How does an antibody grip a surface where charged and oily side chains sit side by side? This site, on a STAS/SEC14 domain-containing protein from Pseudodesulfovibrio, includes an acid-rich helix bearing an arginine and several nonpolar residues, with a strand and loops alongside.

Target sequence: MPIRYHSEVEGDHLHVVIAGSLCSVEEMICYIDRIHDDLVLAGLCRVLADETNCHVHMNFDALKHALDQIHEPEELLVAGRKSAVVSSGINHVLSRHMLDPIGPIKVFTDEEAARRWLAEV

Starting antibody Fv, heavy chain (HC) and light chain (LC): VH: EVQLQQSGPELVKPGASVKVSCKASGYTFTDYYIYWVKQNHGESLEWIAYIFPGDENIFYNQKFQGKATVTLDKSSSTAFMHLNSLTSEDSAVYYCARVKRGDYFWGQGTLVTVSA VL: QAVVTQESALTTSPGETVTLTCRSSTGAVKEGHGPNWVQEKPDHLFSGLIGVTSKRFPGVPARFSGSLTGDKAVLTITGAQTEDEAIYFCALPYGGNTVFGGGTKLTVL

Folding the sequences together gives this model.
Amino acid sequence: MPIRYHSEVEGDHLHVVIAGSLCSVEEMICYIDRIHDDLVLAGLCRVLADETNCHVHMNFDALKHALDQIHEPEELLVAGRKSAVVSSGINHVLSRHMLDPIGPIKVFTDEEAARRWLAEV
Amino acid sequence: EVQLQQSGPELVKPGASVKVSCKASGYTFTDYYIYWVKQNHGESLEWIAYIFPGDENIFYNQKFQGKATVTLDKSSSTAFMHLNSLTSEDSAVYYCARVKRGDYFWGQGTLVTVSA
Amino acid sequence: QAVVTQESALTTSPGETVTLTCRSSTGAVKEGHGPNWVQEKPDHLFSGLIGVTSKRFPGVPARFSGSLTGDKAVLTITGAQTEDEAIYFCALPYGGNTVFGGGTKLTVL
Repeated sequence: MPIRYHSEVEGDHLHVVIAGSLCSVEEMICYIDRIHDDLVLAGLCRVLADETNCHVHMNFDALKHALDQIHEPEELLVAGRKSAVVSSGINHVLSRHMLDPIGPIKVFTDEEAARRWLAEV
Repeated sequence: EVQLQQSGPELVKPGASVKVSCKASGYTFTDYYIYWVKQNHGESLEWIAYIFPGDENIFYNQKFQGKATVTLDKSSSTAFMHLNSLTSEDSAVYYCARVKRGDYFWGQGTLVTVSA
Repeated sequence: QAVVTQESALTTSPGETVTLTCRSSTGAVKEGHGPNWVQEKPDHLFSGLIGVTSKRFPGVPARFSGSLTGDKAVLTITGAQTEDEAIYFCALPYGGNTVFGGGTKLTVL
């Protein structure tokens, strides 16, 4: 099933739900670009990305290639920028390995923990 | 060349409905938000709603819930705004705008006049 | 509820530098707010000028610049021209709720 994207504003952060099968670099670049657009449109710099129903079907090299092409837009290089990613299962291990080194990103299995960290100053 | 062509002026009676169209060309319609904005009597601007045509994710200003309904036709690259139960306070110029990363491209506006 | 405040009117002369300001009732305007500037000319001709604080929209003359100064957003017109006579709106996004200022009418005499 192709990836599905839904977002809404929740107070001072963006809440994004990503679901389906992530099978290509192009899909990953697109949904991350969409997150960046939605943050800028809303005047927000924090996002809770729920990926618990997203199944990554990309090997390590493909995933690294996708991440190497993704850059924070200049508009989001601001104090307080945070991305909390909630994931589960094998996807969580891979996501933590690939994403935690990327600046303001932190990966969680517990949505409440993610929300607490996202709310910290 | 990017263009947002809006439908022409509307003169309607109180209690009627109106449908304003916004036809996009010169870019990929499904990649950009479309914003709807009201200009009250040539002065203040208020956002009404915005929609992402790619997945039809819609956001309404709470003030306009029940008054405005936004729809689209992807095959014609056209967005629509339906205003119902019109009163004289709905007389305004209504704009659509394409938005990406805070960059706005505006349509030419549609004058709606509600007259007894 | 946020209120965006702009000067109601300013007068300048051709060749002069003029500065328009945009303030938020909720506090200092920050880079994360992404202030936008829009020009309205006669007959409801809206043109985007500046997006996301300082990014000029393609085709916008270089005399227009946007910045943040102190606690406000600023639009600067360096070397104003007679065709710059217009109304200038500031827009600030607040968590999905974009708020427009009342507009500044710039007169160039």

All structures and binding outcomes here are computed predictions, not laboratory measurements. Numbering is sequential along each chain, and residues without HC or LC belong to the target. Each trial is compared with the parent sequence, the best design so far.

## Trial 1

Is HC D55Y predicted to bind more strongly or more weakly than the parent sequence? Much more weakly. HC D55, in CDR-H2, forms a salt bridge with R34. Tyrosine cannot supply that negative charge, which may be why the variant finds no reliable pose.

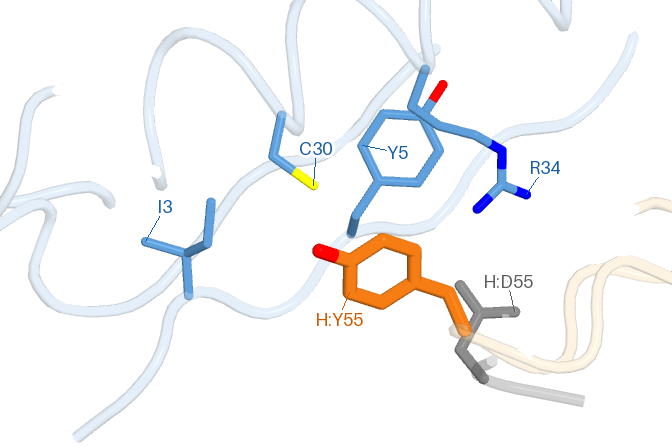
HC D55Y near Y5, C30 and R34, with the old side chain gray, the new one orange and target residues blue. These views use one predicted model apiece and draw its polar contacts as dashes; the text counts only contacts that most of the models share.

## Trial 2

Does LC G32E compromise predicted binding? No, it roughly matches the parent sequence. Glycine and glutamate alike only graze G43 and V78 from this CDR-L1 position, so the change is not kept.

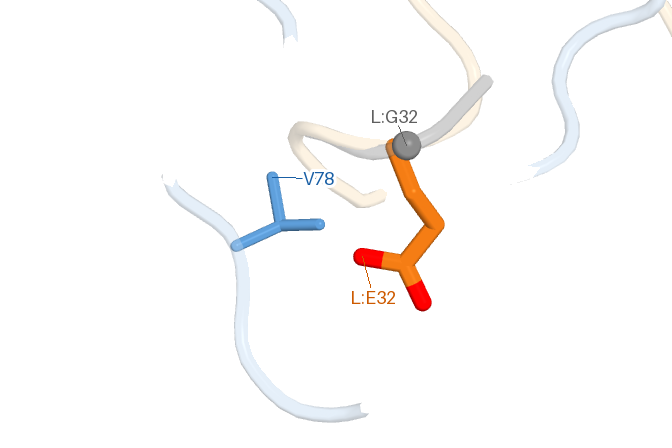
LC G32E beside V78.

## Trial 3

Does LC S54N strengthen predicted binding? No, it weakens it greatly. The variant cannot be placed with confidence, yet LC S54, in CDR-L2, has no lasting contact to lose. The contacts leave this unexplained.

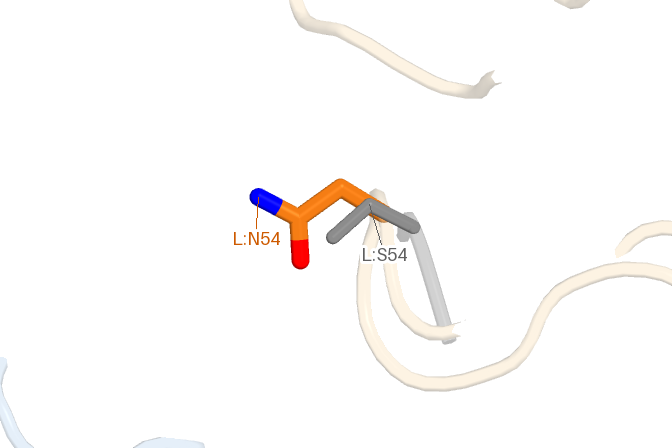
LC S54N, with no target residue near enough to show.

## Trial 4

Are HC R101Y and LC G32E together a help or a hindrance to predicted binding? A help, and both are carried forward.

In CDR-H3, HC R101 forms salt bridges with D33 and D37. Tyrosine instead hydrogen-bonds to D33, rests against H36, D37 and V40, and bonds to D37 through its own backbone. LC E32 now lies against C45, HC Y33 gains a hydrogen bond to R34, and HC K100 loses its bridge to D37. Since LC G32E alone is neutral, the ring's broader fit along the helix probably drives the gain, though the glutamate may assist.

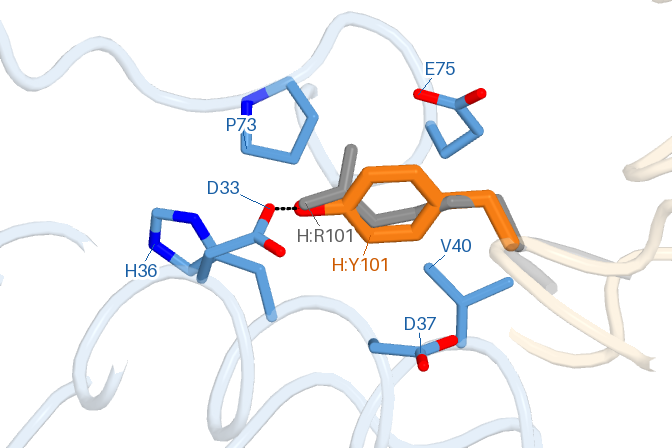
HC R101Y among D33, H36, D37 and V40.

## Trial 5

With HC F52V and LC K55F, is the modelled binding tighter or looser? Far looser, with no dependable pose. HC F52 leans on R34, which the shorter valine may not reach, and phenylalanine cannot reproduce the salt bridge from LC K55 to E75. Either loss could be responsible.

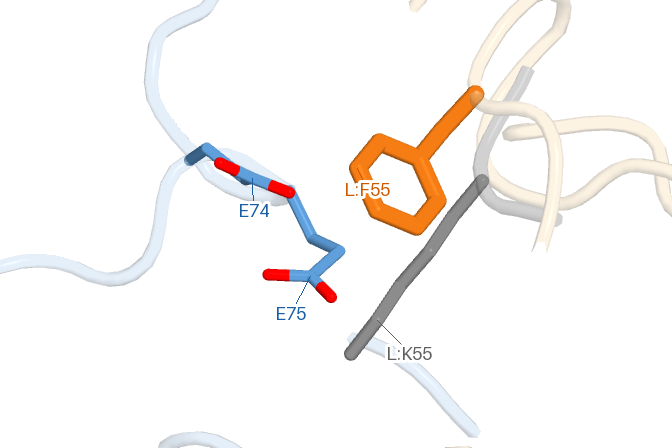
LC K55F near E74 and E75, overlaid on the parent's pose.

## Trial 6

What is the expected effect of LC G96S on binding? A large decline. This CDR-L3 glycine makes a backbone-to-backbone hydrogen bond with A42. Serine loses it and merely brushes V9, while the pose shifts and LC E32 leaves C45. The loop may need a backbone shape that glycine adopts more easily.

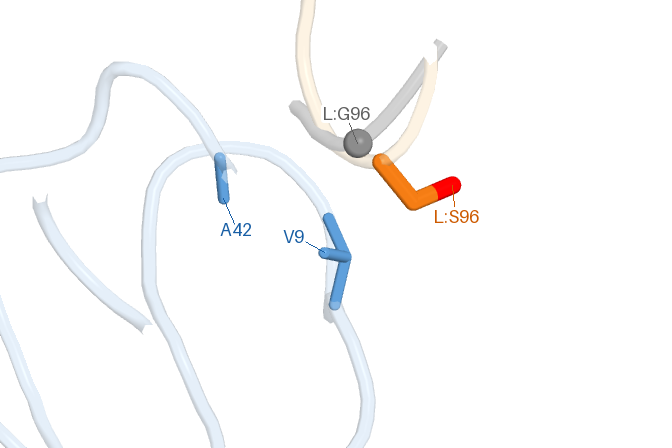
LC G96S near V9 and A42.

## Trial 7

Is HC Y33E a stronger or weaker binder in the prediction? Much weaker, and no convincing pose emerges. The CDR-H1 tyrosine hydrogen-bonds to R34 and D38 while resting on D38 and L41. Glutamate removes the ring and probably meets repulsion from the helix's aspartates.

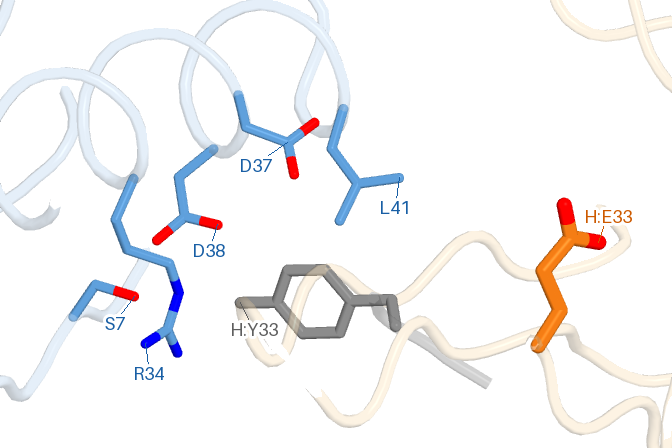
HC Y33E near R34, D37, D38 and L41, overlaid on the parent's pose.

## Trial 8

Do HC Y101R and LC P93F compromise modelled binding? Yes, severely, leaving the pose uncertain. The first removes the ring lying along H36, D37 and V40. The second puts bulk where a compact CDR-L3 proline meets A42 and G43. This trial cannot separate their effects.

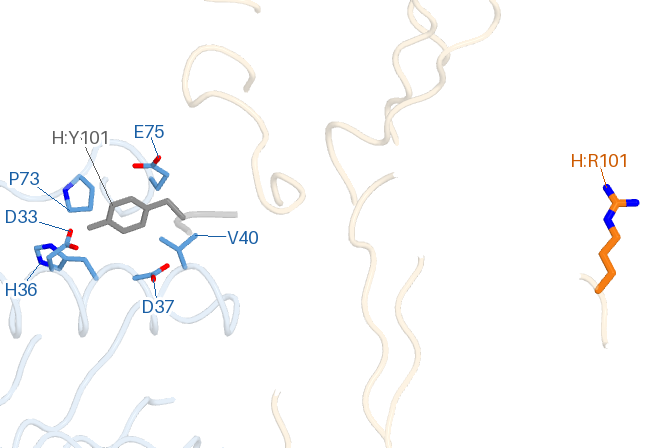
HC Y101R near D33, H36, D37 and V40, overlaid on the parent's pose.

## Trial 9

Do HC G102Y and LC V52S strengthen computed binding? No, it becomes far weaker, without a trustworthy pose. HC G102 only skims V40, and LC V52 sits against E75. A tyrosine might crowd the helix, or serine might give up useful packing, but neither is tested alone.

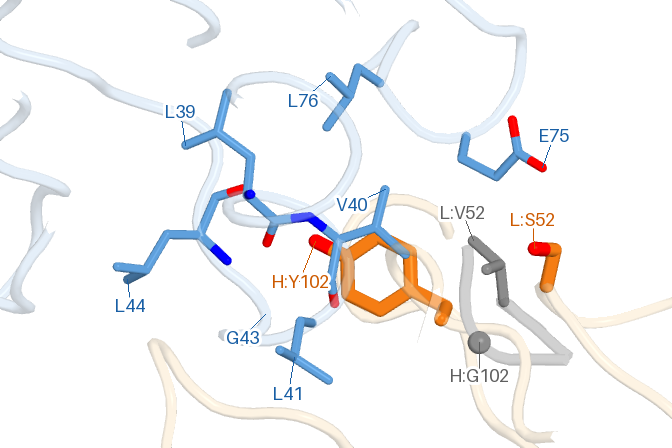
HC G102Y and LC V52S near V40, L41 and E75, overlaid on the parent's pose.

## Trial 10

What is the verdict on LC G95N for predicted binding? A help, and it joins the parent sequence. Asparagine keeps the glycine's backbone hydrogen bond with A42 and adds packing against G11, D12 and L44. Elsewhere, HC V99 settles onto L41 and HC Y101 bonds to the D33 backbone, while LC P93 loses touch with A42. A small polar side chain seems to fill unused space between the target's loops.

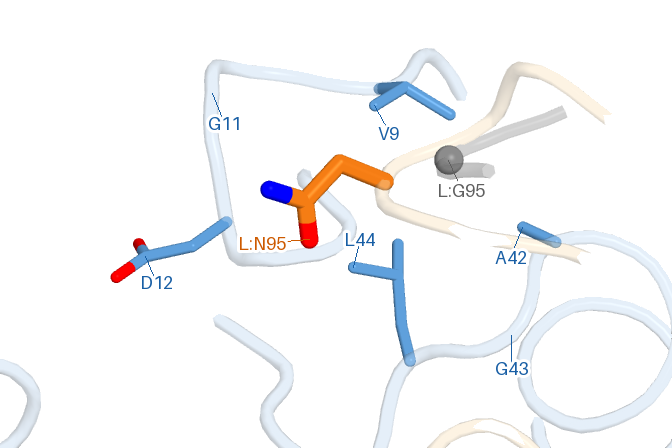
LC G95N among G11, D12, A42 and L44.

## Trial 11

Is HC Y33R modelled as a tighter or looser binder? Much looser, with no credible pose. The tyrosine's hydrogen bonds to R34 and D38 and its packing on those residues and L41 are given up. Since both charges fare badly here, the neutral, hydrogen-bonding ring is probably what matters.

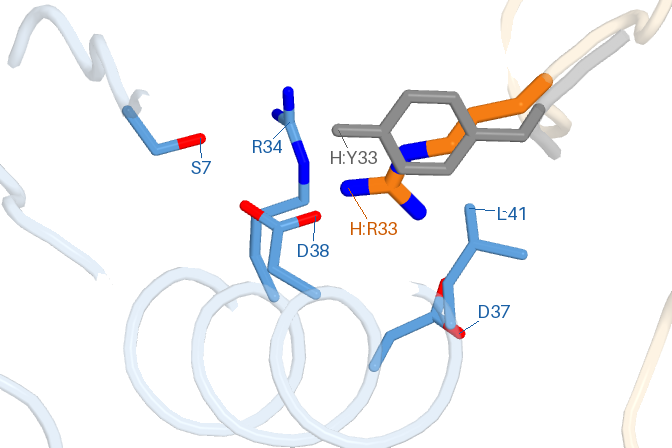
HC Y33R near R34, D38 and L41, overlaid on the parent's pose.

## Trial 12

What should HC Y101R with LC P93A do to binding? It is expected to diminish it. Arginine restores salt bridges to D33 and D37, and HC K100 regains its own to D37. However, packing on D33 and H36 and the backbone bond to D37 disappear, and HC V99 leaves L41. Alanine only grazes L41, A42 and G43, whereas proline rests on G43. The added charge pairs apparently fail to offset these losses.

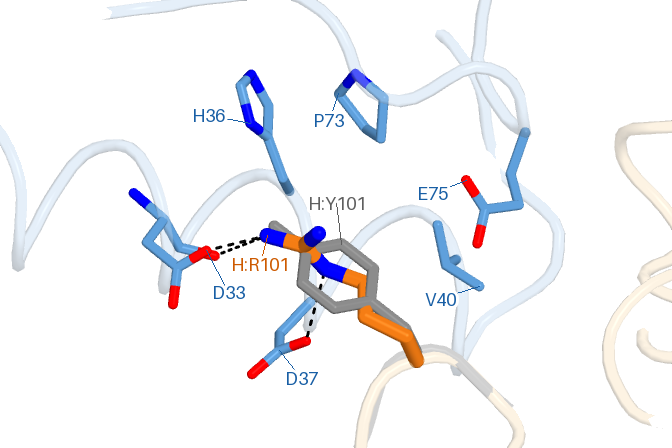
HC Y101R among D33, H36, D37 and V40.

## Trial 13

Do HC Y101K and LC K55S give a stronger or weaker predicted binder? A far weaker one, which cannot be reliably positioned. Lysine replaces the ring on the helix with a flexible chain, and serine removes the charge that pairs with E75. Both may contribute.

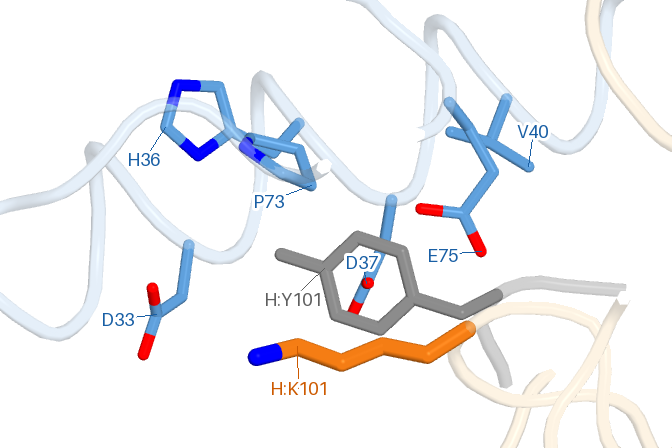
HC Y101K near D33, H36, D37 and V40.

## Trial 14

Does LC P93A alone compromise predicted binding? No, it is about on par, and the parent sequence stays. Trading proline's packing on G43 for light contact with L41, A42 and G43 costs little. That points to HC Y101R as the likely cause of the decline in trial 12.

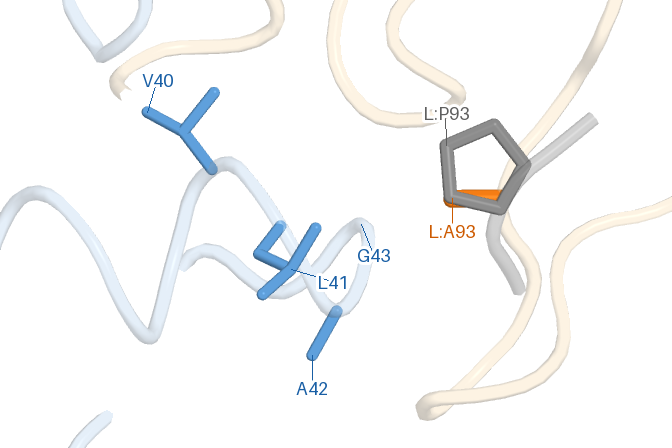
LC P93A near L41, A42 and G43.

## Trial 15

Does LC S54N strengthen modelled binding in the current parent sequence? No, it stays about the same, and the change is set aside. Neither residue touches the target consistently. The contrast with trial 3 may reflect a sturdier interface or variability in the prediction.

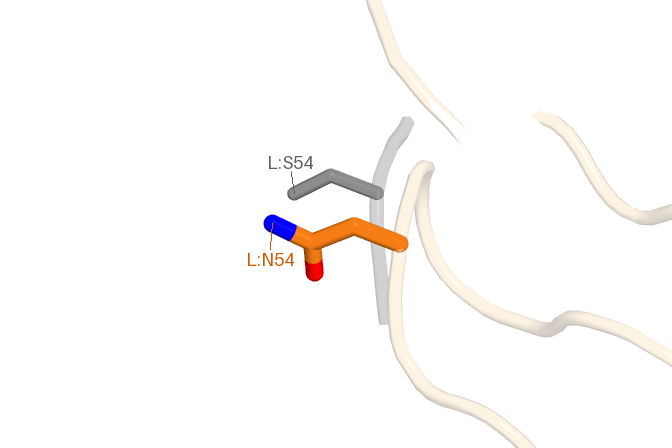
LC S54N, with no target residue close enough to appear.

## Trial 16

Is HC D55S a help or a hindrance to computed binding? A major hindrance. Serine offers R34 a hydrogen bond in place of the salt bridge, while HC N57 loses its bond to H6 and HC V99 slips off L41. Together with trial 1, this suggests the negative charge itself is needed.

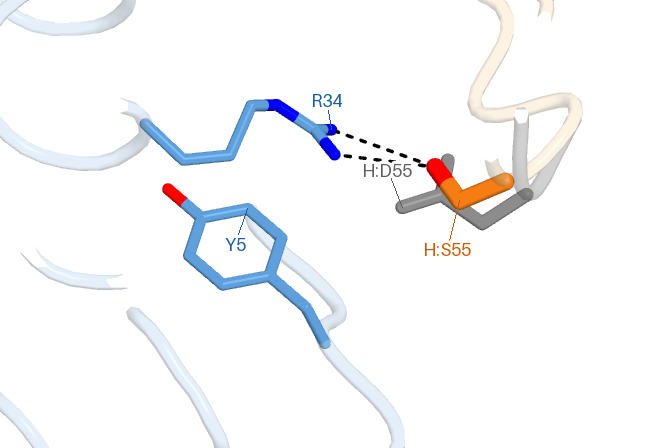
HC D55S near Y5 and R34.

## Trial 17

Is LC Y94F predicted to bind more tightly or more loosely? Neither, and it is not adopted. This CDR-L3 tyrosine just brushes A42 and G43, and phenylalanine just brushes A42, so the hydroxyl appears dispensable.

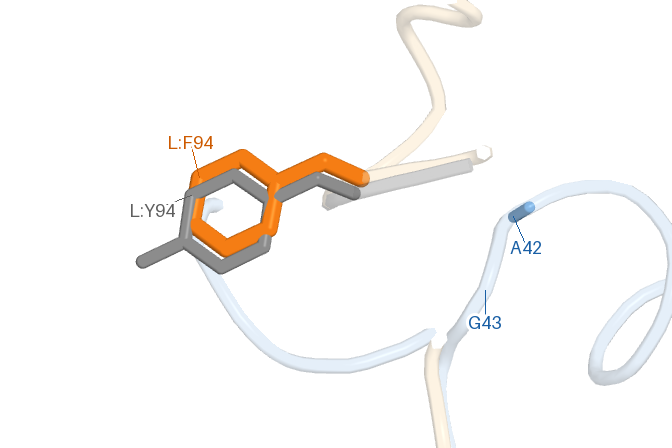
LC Y94F near A42 and G43.

## What the target wants

The best design comes from trial 10. It carries HC R101Y, LC G32E and LC G95N, has a confidently modelled interface, and is predicted to bind far better than the start.

Final sequence: VH: EVQLQQSGPELVKPGASVKVSCKASGYTFTDYYIYWVKQNHGESLEWIAYIFPGDENIFYNQKFQGKATVTLDKSSSTAFMHLNSLTSEDSAVYYCARVKYGDYFWGQGTLVTVSA VL: QAVVTQESALTTSPGETVTLTCRSSTGAVKEEHGPNWVQEKPDHLFSGLIGVTSKRFPGVPARFSGSLTGDKAVLTITGAQTEDEAIYFCALPYNGNTVFGGGTKLTVL

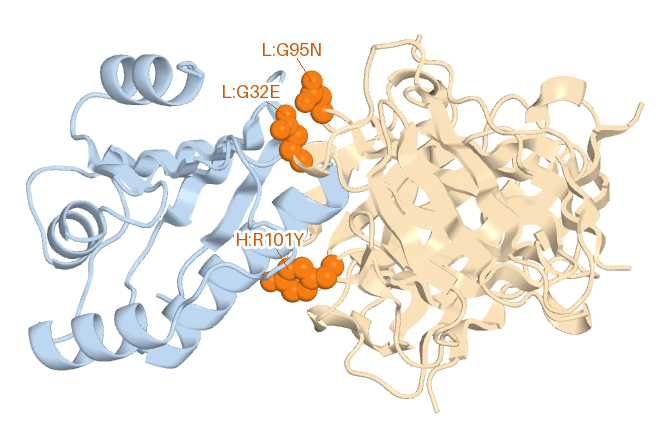
The final complex, with the target pale blue, the binder pale orange and the changed side chains as orange spheres.

Along the helix, the predictions favor tyrosines at HC 33 and HC 101, whose rings pack while their hydroxyls can hydrogen-bond. HC Y35, Y50 and V99 help cover L41. Charge is favored where it has a specific partner, most clearly HC D55 with R34. HC K100 also pairs with D33 and LC K55 with E75, though neither is tested alone. In CDR-L3, the predictions favor asparagine at LC 95 and glycine at LC 96, both holding A42 through the backbone, while LC 93 tolerates alanine and LC 94 phenylalanine.

They argue against neutralizing HC D55, adding a side chain at LC 96, or swapping either key tyrosine for a charged residue, even a positive one facing this acidic surface.